Designing a minibinder against flagellar operon protein TIGR03826

The target is flagellar operon protein TIGR03826 from Sporomusaceae, or possibly one domain of it. Its binding site combines loops with short helical stretches, mixing hydrophobic side chains, exposed backbone and charges.

Target sequence: MALKYCPDCGKLYVENAVGLCPACYAEQEQDELKVADYLREVKRASLEEIHQATGVRHKVILRMLRAGRIFAGAEVSYPCETCGEPITQGRLCAKCSRNFLEQLPPARKEAPEASQERSRMYTKDIFKRE

Starting binder, 90 residues in three helices: SWEAEYERKFAEFDDLLIEAMEMVKNGEGVPAEMIERMLQLAIEIVAILERGLREARAAGDEDLVARIRRNLEEYRENRAQLQRAAARSQ

Computed backbone of the complex, before any changes:
């Protein structure tokens, strides 16, 4: 077991499966209950409305939303990372995604072995999110 | 369920989209393999959403139908753009 700094509070803790120190994990569980309770009462909410209603930090609410069910329960909106337009899933709105995909340059053709290996390693790292 | 399938495919697509954007921002091209994977995911997502749409309509859930139609329009557009990008890579 290695020691790590907690991403939420910065305190040193023994590495565990949840990736948070015990105090921040307990806070997260209580915060998740507050958010879940609020969302049972509404059909739709924005990130800011949830924050104001529950007192839960934006970053905790976002973590729940990104891990949650997009088509079940209340529809929750939050800002697109690029343009600020309200979205209900992911990090970009449809418009920003479309603009990027429309502008894709021709894909890199197979390059010398070193470049090809770098591309494959990079793709693998994306698929292994930890 | 179709919802769980969608969530898994969407999460992978969104991660790849963000990574592709970072590559282009850094002046790098996007590997053909990444474009092909994103296209495959878009195709699968459209199929999953079409199935979910049939189920939501059969259940009479108009709010869910509307949510699915918005996402289906988006992913049909994503599929079309990625099909063009993949064709340019050949």
């Amino acid at each position: 077991m290695a020691l790590k700094y907690c991403p939420d509070c910065g305190k040193l803790y023994v590495e565990n499966a949840v990736g948070l120190c015990p105090a921040c994990y307990a806070e997260q569980e209580q915060d998740e209950l507050k958010v879940a309770d609020y969302l049972r009462e509404v059909k739709r909410a924005s990130l800011e409305e949830i924050h104001q209603a529950t007192g839960v930090r934006h970053k905790v609410i976002l973590r729940m939303l990104r891990a949650g069910r997009i088509f079940a329960g209340a529809e929750v909106s939050y800002p697109c990372e690029t343009c600020g337009e309200p979205i209900t899933q992911g990090r970009l709105c449809a418009k920003c995604s479309r603009n990027f995909l429309e502008q894709l340059p021709p894909a890199r053709k197979e390059a010398p072995e070193a470049s090809q290996e770098r591309s494959r390693m990079y793709t693998k790292d994306i698929f292994k999110r930890e | 369920s179709w919802e769980a399938e969608y969530e898994r495919k969407f999460a992978e697509f969104d991660d790849l989209l963000i990574e592709a954007m970072e590559m282009v921002k850094n002046g790098e091209g996007v590997p053909a393999e990444m474009i092909e994977r994103m296209l495959q995911l878009a195709i699968e997502i459209v199929a999953i959403l079409e199935r979910g749409l049939r189920e939501a309509r059969a259940a009479g859930d108009e709010d869910l139908v509307a949510r699915i139609r918005r996402n289906l329009e988006e992913y049909r557009e994503n599929r079309a753009q990625l099909q063009r990008a993949a064709a340019r890579s050949q």

Initially, binder helix 1 runs from target Ile70 past Gln89 and Gly90 to Leu92 and Phe100, while helix 3 reaches from target Phe71 and Glu75 to Leu101 and Ala107. All structures and binding effects here are inferred by computation, not observed. Each variant swaps binder residues in the current lead, the best design so far.

We begin with Asp15→Glu/Met23→Ala, at helix 1 positions that keep no stable contact with the target. Predicted binding remains comparable, and the starting design stays the current lead. Neither new residue engages the target, which probably explains the indifference.

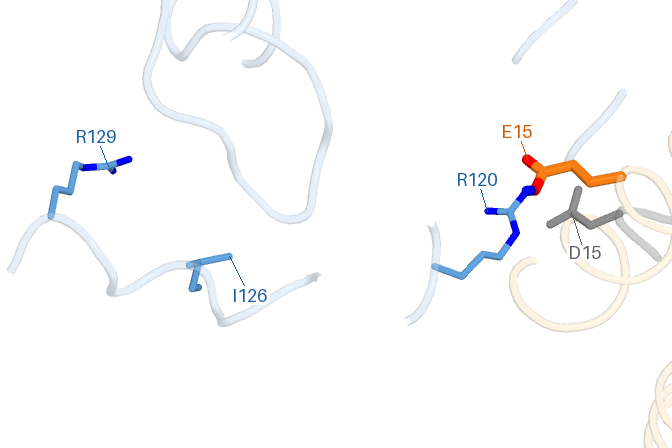
Asp15→Glu with target Arg120, Ile126 and Arg129, the old side chain in gray, the new in orange and target residues in blue. Dashes in these pictures mark polar contacts in a single prediction; the text follows the consensus of the predictions, so the two can differ.

Consider Val30→Tyr/Glu74→Met. Val30, in a binder loop, forms a backbone-to-backbone hydrogen bond with target Arg108, and Glu74 in helix 3 touches target Ala94. This variant is predicted to perform better and becomes the current lead. The pose shifts. Tyr30 keeps the backbone bond, lies against target Leu104, Pro105 and Ala107, and hydrogen-bonds to the Pro105 backbone, while Met74 still touches Ala94. A ring plausibly covers this nonpolar stretch better than valine, though methionine may also contribute.

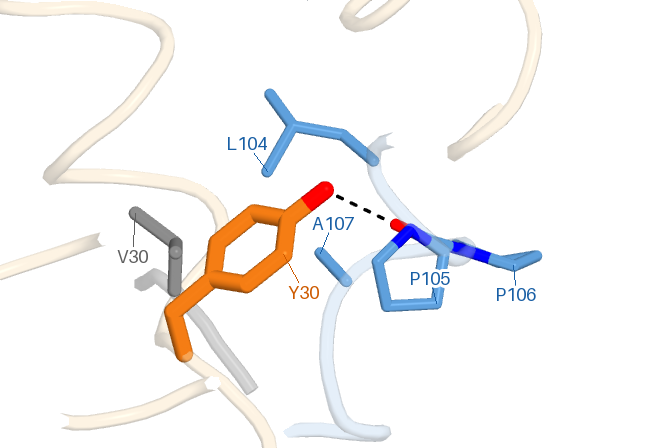
Val30→Tyr with target Leu104, Pro105, Pro106 and Ala107.

Asp14→Gln/Met21→Tyr alters helix 1, where Asp14 rests on target Gly90 and Met21 on target Leu92 and Phe100. Judged against the current lead, the pair diminishes predicted binding. Gln14 adds a hydrogen bond to the target's Arg91 backbone, while Tyr21 touches target Thr82 and Phe100 but loses Leu92. Flexible methionine may fit this hydrophobic patch better than a rigid ring.

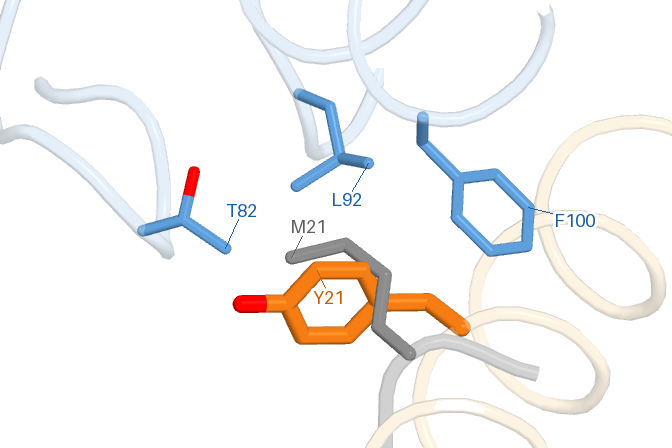
Met21→Tyr with target Thr82, Leu92 and Phe100.

In Glu28→Met/Asn78→Asp, the loop residue Glu28 only grazes target Arg108, and Asn78 in helix 3 meets target Leu101. Modelled binding deteriorates. Both replacements keep those contacts, although binder Phe10 loses target Ile70. The contacts explain little, but a charge beside leucine may be costly to strip of water.

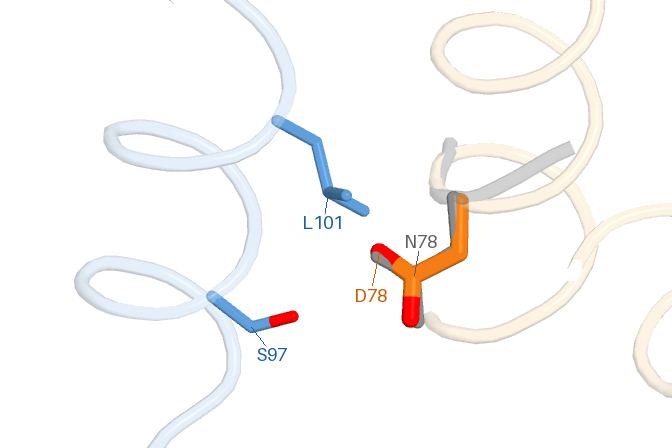
Asn78→Asp with target Ser97 and Leu101.

Glu7→Asn/Arg67→His involves neighbors of one target loop. Glu7 in helix 1 touches target Ile70 and hydrogen-bonds to its backbone. Arg67 in helix 3 bonds to the backbone of target Ile70 and Phe71 and leans on Phe71. The variant is expected to perform worse than the current lead. Neither replacement holds a contact, and binder Trp2, Tyr6 and Phe10 also lose contacts with this loop. The shorter side chains probably cannot reach it.

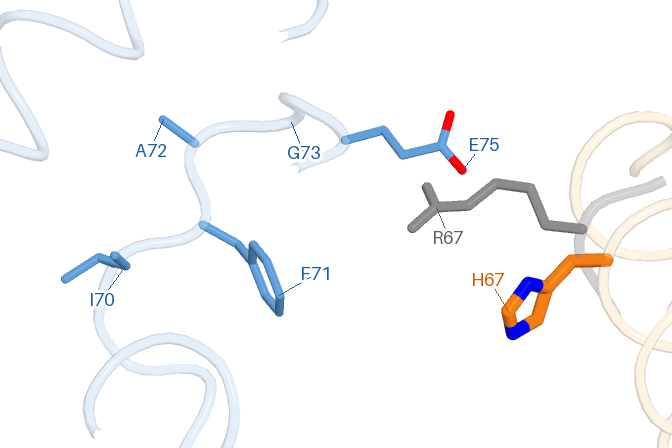
Arg67→His with target Ile70, Phe71, Ala72, Gly73 and Glu75.

Next is Tyr30→Val/Met74→Leu. Tyr30 covers target Leu104, Pro105 and Ala107, and Met74 touches target Ala94. The swaps reduce predicted binding. The pose shifts, Val30 retains only the backbone bond to target Arg108, and Leu74 still meets Ala94. Since position 74 stays hydrophobic, this points toward the tyrosine's importance without isolating it.

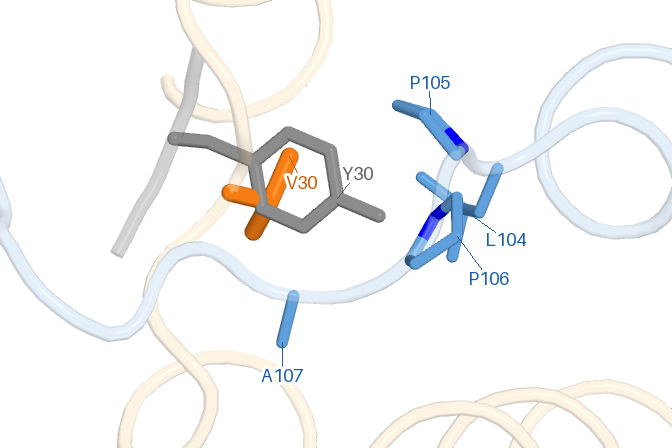
Tyr30→Val with target Leu104, Pro105, Pro106 and Ala107.

Asp14→Leu/Leu49→Phe replaces the aspartate on target Gly90 and a helix 2 leucine touching target Phe71. Predicted binding deteriorates sharply. The binder cannot be placed reliably on the target, so there are no contacts to interpret, and either swap could be responsible.

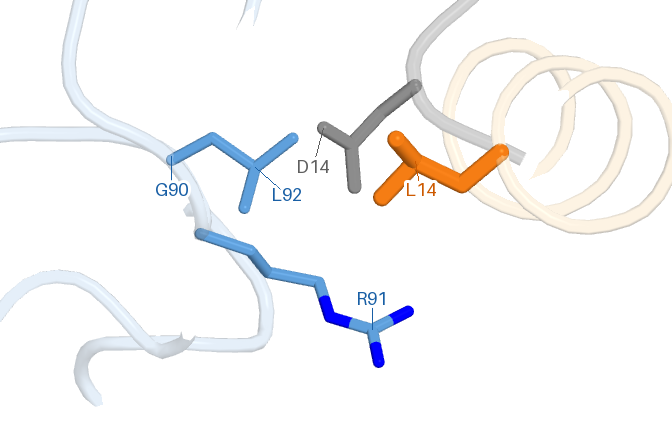
Asp14→Leu with target Gly90, Arg91 and Leu92.

With Glu7→Asn/Arg70→Val, we change the glutamate bonded to the target's Ile70 backbone and a helix 3 arginine that forms a salt bridge with target Glu75. This variant performs worse in the prediction. Asn7 merely brushes target Arg69 and Ile70, and Val70 has no lasting partner. Losing both the hydrogen bond and the charge pair is the likely cost.

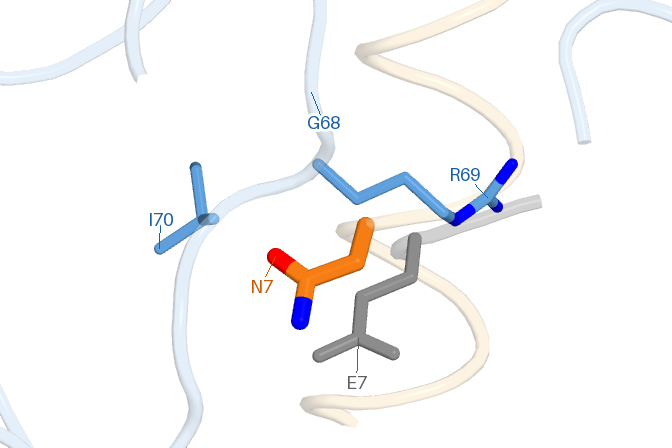
Glu7→Asn with target Gly68, Arg69 and Ile70.

Asp14→Thr/Ile35→Val concerns the contact with target Gly90 and a helix 2 isoleucine resting on target Leu104. Compared with the current lead, it confers weaker computed binding. Thr14 touches target Arg91 instead, Val35 scarcely reaches Leu104, and binder Leu49 and Leu64 lose target Phe71. Thinner hydrophobic coverage at both ends of the site may be responsible.

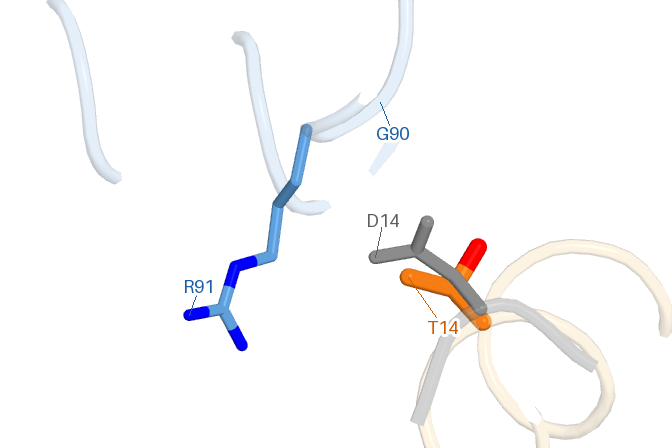
Asp14→Thr with target Gly90 and Arg91.

In Leu16→Trp/Gln81→Tyr, Leu16 of helix 1 has no regular target partner, while Gln81 of helix 3 meets target Leu101 and Glu102. Predicted binding declines. Trp16 reaches target Tyr122 and Ile126, and Tyr81 adds target Arg98, but the pose shifts and binder Trp2, Tyr6 and Phe10 lose contacts with target Ile70 or Phe71. The new contacts apparently do not repay those losses.

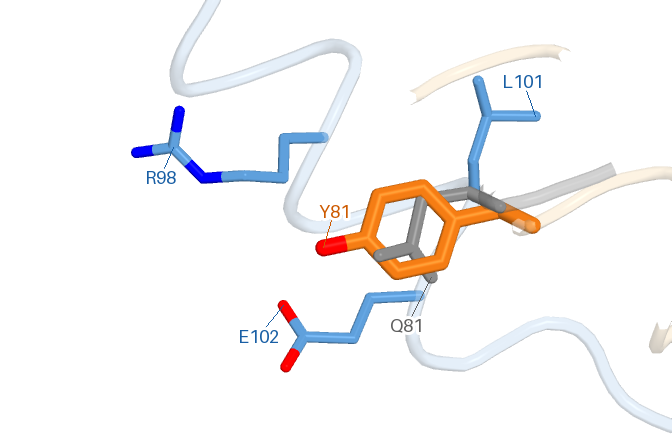
Gln81→Tyr with target Arg98, Leu101 and Glu102.

Now take Tyr30→Trp/Arg67→Val. Tyr30 hydrogen-bonds to the target's Pro105 backbone, and Arg67 to that of Ile70 and Phe71. The variant is predicted to perform far worse, and no dependable binding arrangement emerges. Tryptophan lacks tyrosine's hydroxyl and valine lacks arginine's hydrogen-bond donors, so both ends may be disturbed, though this cannot be checked against contacts.

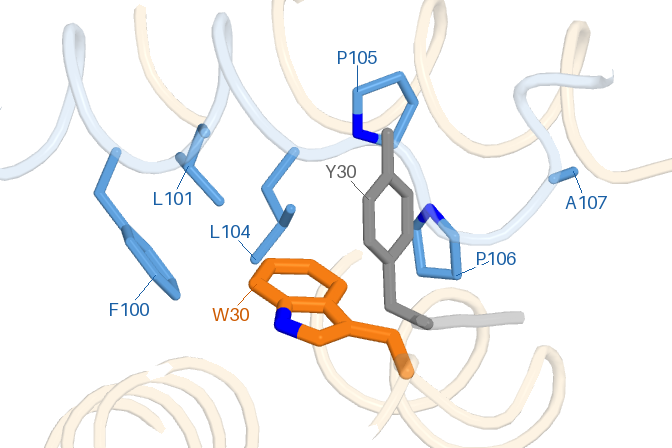
Tyr30→Trp with target Phe100, Leu101 and Leu104 through Ala107.

Glu33→Tyr/Arg70→Glu changes a helix 2 residue that skims target Arg118 and the arginine paired with target Glu75. The pair lowers modelled binding. Neither new residue maintains a target contact. Glu70 removes the salt bridge and may repel Glu75, consistent with the decline when valine occupies this position.

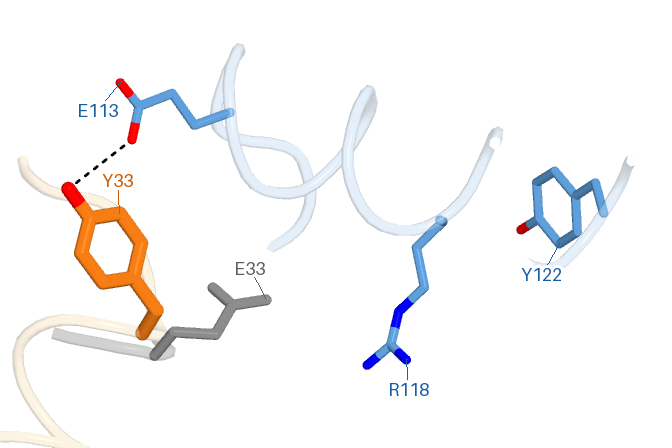
Glu33→Tyr with target Glu113, Arg118 and Tyr122.

In Asp14→Tyr/Ser89→Asn, Asp14 rests on target Gly90, and Ser89, at the end of helix 3, hydrogen-bonds to the target's Ala107 backbone. Predicted binding improves greatly, and this becomes the current lead. Tyr14 spans target Gly90, Arg91 and Leu92, while Asn89 keeps the bond and adds contact with target Pro106 and Ala107. The pose shifts, bringing binder Phe10 against target Arg66 and Tyr6 against target Gly68. A flat ring plausibly suits the exposed surface at glycine and the nonpolar stem of arginine, but the swaps' shares cannot be separated.

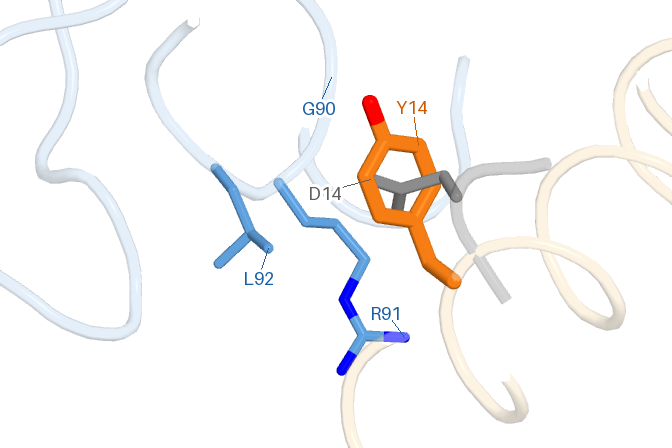
Asp14→Tyr with target Gly90, Arg91 and Leu92.

Phe10→Asp/Met21→Ile returns to helix 1. Phe10 now sits among target Arg66, Ala67, Gly68, Gly90 and Arg91, and Met21 touches target Thr82, Leu92 and Phe100. The variant is expected to perform far worse than the current lead. Asp10 only skirts target Gln89 and Gly90, and Ile21 retains Phe100 alone. Despite the nearby arginines, a small acid seems unable to replace the ring, and branched isoleucine lacks methionine's reach.

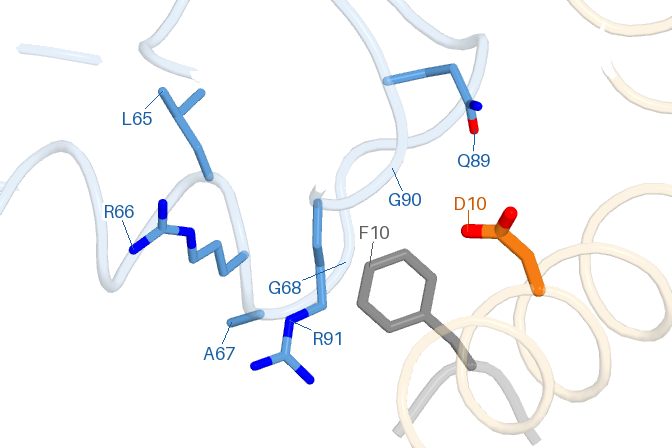
Phe10→Asp with target Leu65 through Gly68 and Gln89 through Arg91.

Phe10→Leu/Glu77→Gln alters that same ring between two target segments, plus a helix 3 glutamate that forms a salt bridge with target Arg98. The swaps diminish predicted binding. The pose shifts, Leu10 touches only target Gln89, and neutral Gln77 hardly meets Arg98. Hydrophobicity alone may be insufficient at position 10, although the lost charge pair could also account for the decline.

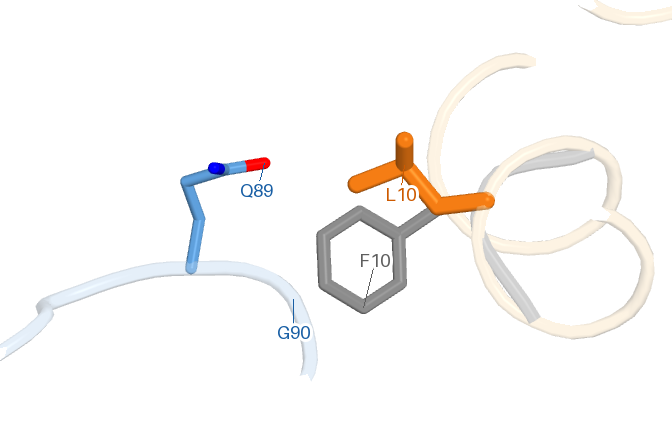
Phe10→Leu with target Gln89 and Gly90, the old binder overlaid on the new pose.

Phe10→Met/Tyr14→Glu replaces the neighboring rings that together cover target Arg66 to Gly68 and Gly90 to Leu92. Computed binding deteriorates markedly. In a shifted pose, Met10 touches target Gln89 and Gly90, and binder Trp2 and Tyr6 lose target Ile70. Glu14 still meets Gly90 and Arg91 and gains hydrogen bonds to the target's Arg91 and Leu92 backbone, but these apparently cannot substitute for broad aromatic contact.

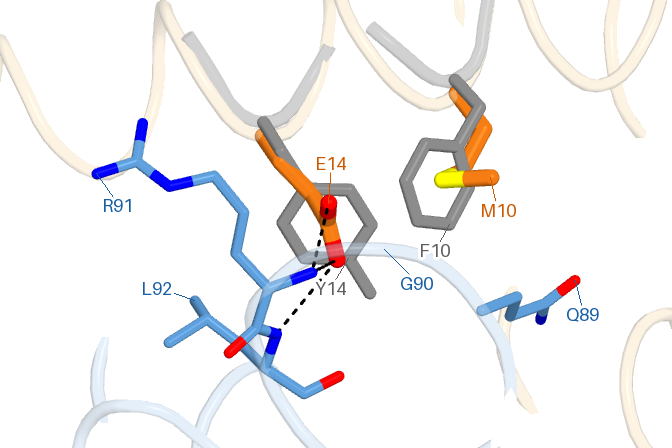
Phe10→Met/Tyr14→Glu with target Gln89, Gly90, Arg91 and Leu92, the old binder overlaid on the new pose.

The best design overall carries Asp14→Tyr/Val30→Tyr/Glu74→Met/Ser89→Asn. It is predicted to bind far better than the start, with a confidently modelled interface.

Final sequence: SWEAEYERKFAEFYDLLIEAMEMVKNGEGYPAEMIERMLQLAIEIVAILERGLREARAAGDEDLVARIRRNLEMYRENRAQLQRAAARNQ

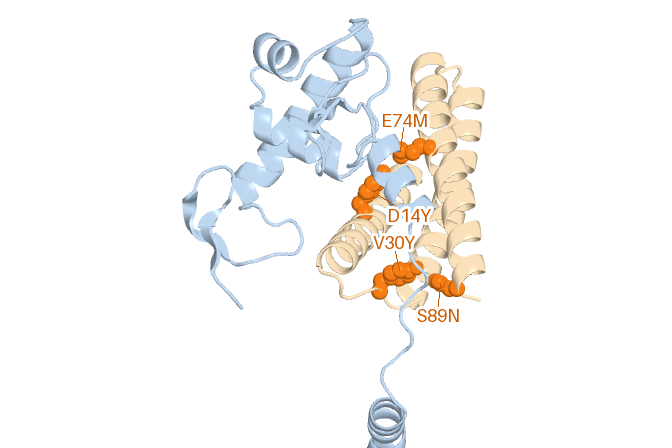
The final complex, with the target in pale blue, the binder in pale orange and side chains that differ from the start as orange spheres.

What does this target want from a binder? Remembering that swaps came in pairs, the predictions favor aromatic rings at binder positions 10 and 14: phenylalanine between target Arg66–Gly68 and Gly90–Arg91, and tyrosine along Gly90–Leu92. They favor tyrosine at 30, covering target Leu104–Ala107 and bonding to its backbone, with Ile35 alongside, and flexible methionine at 21 against target Leu92 and Phe100. Met74, finally beside target Gln89, and Asn89, at target Pro106 and Ala107, accompany the predicted gains without individual proof.

Around these contacts, the predictions favor long charged side chains: binder Arg67 and Arg70 facing target Glu75, and Glu77 facing target Arg98. They disfavor shortening or neutralizing those residues, putting acids at 70 or 78, replacing the favored rings, and adding bulk that draws helix 1 away from the target's Ile70 loop.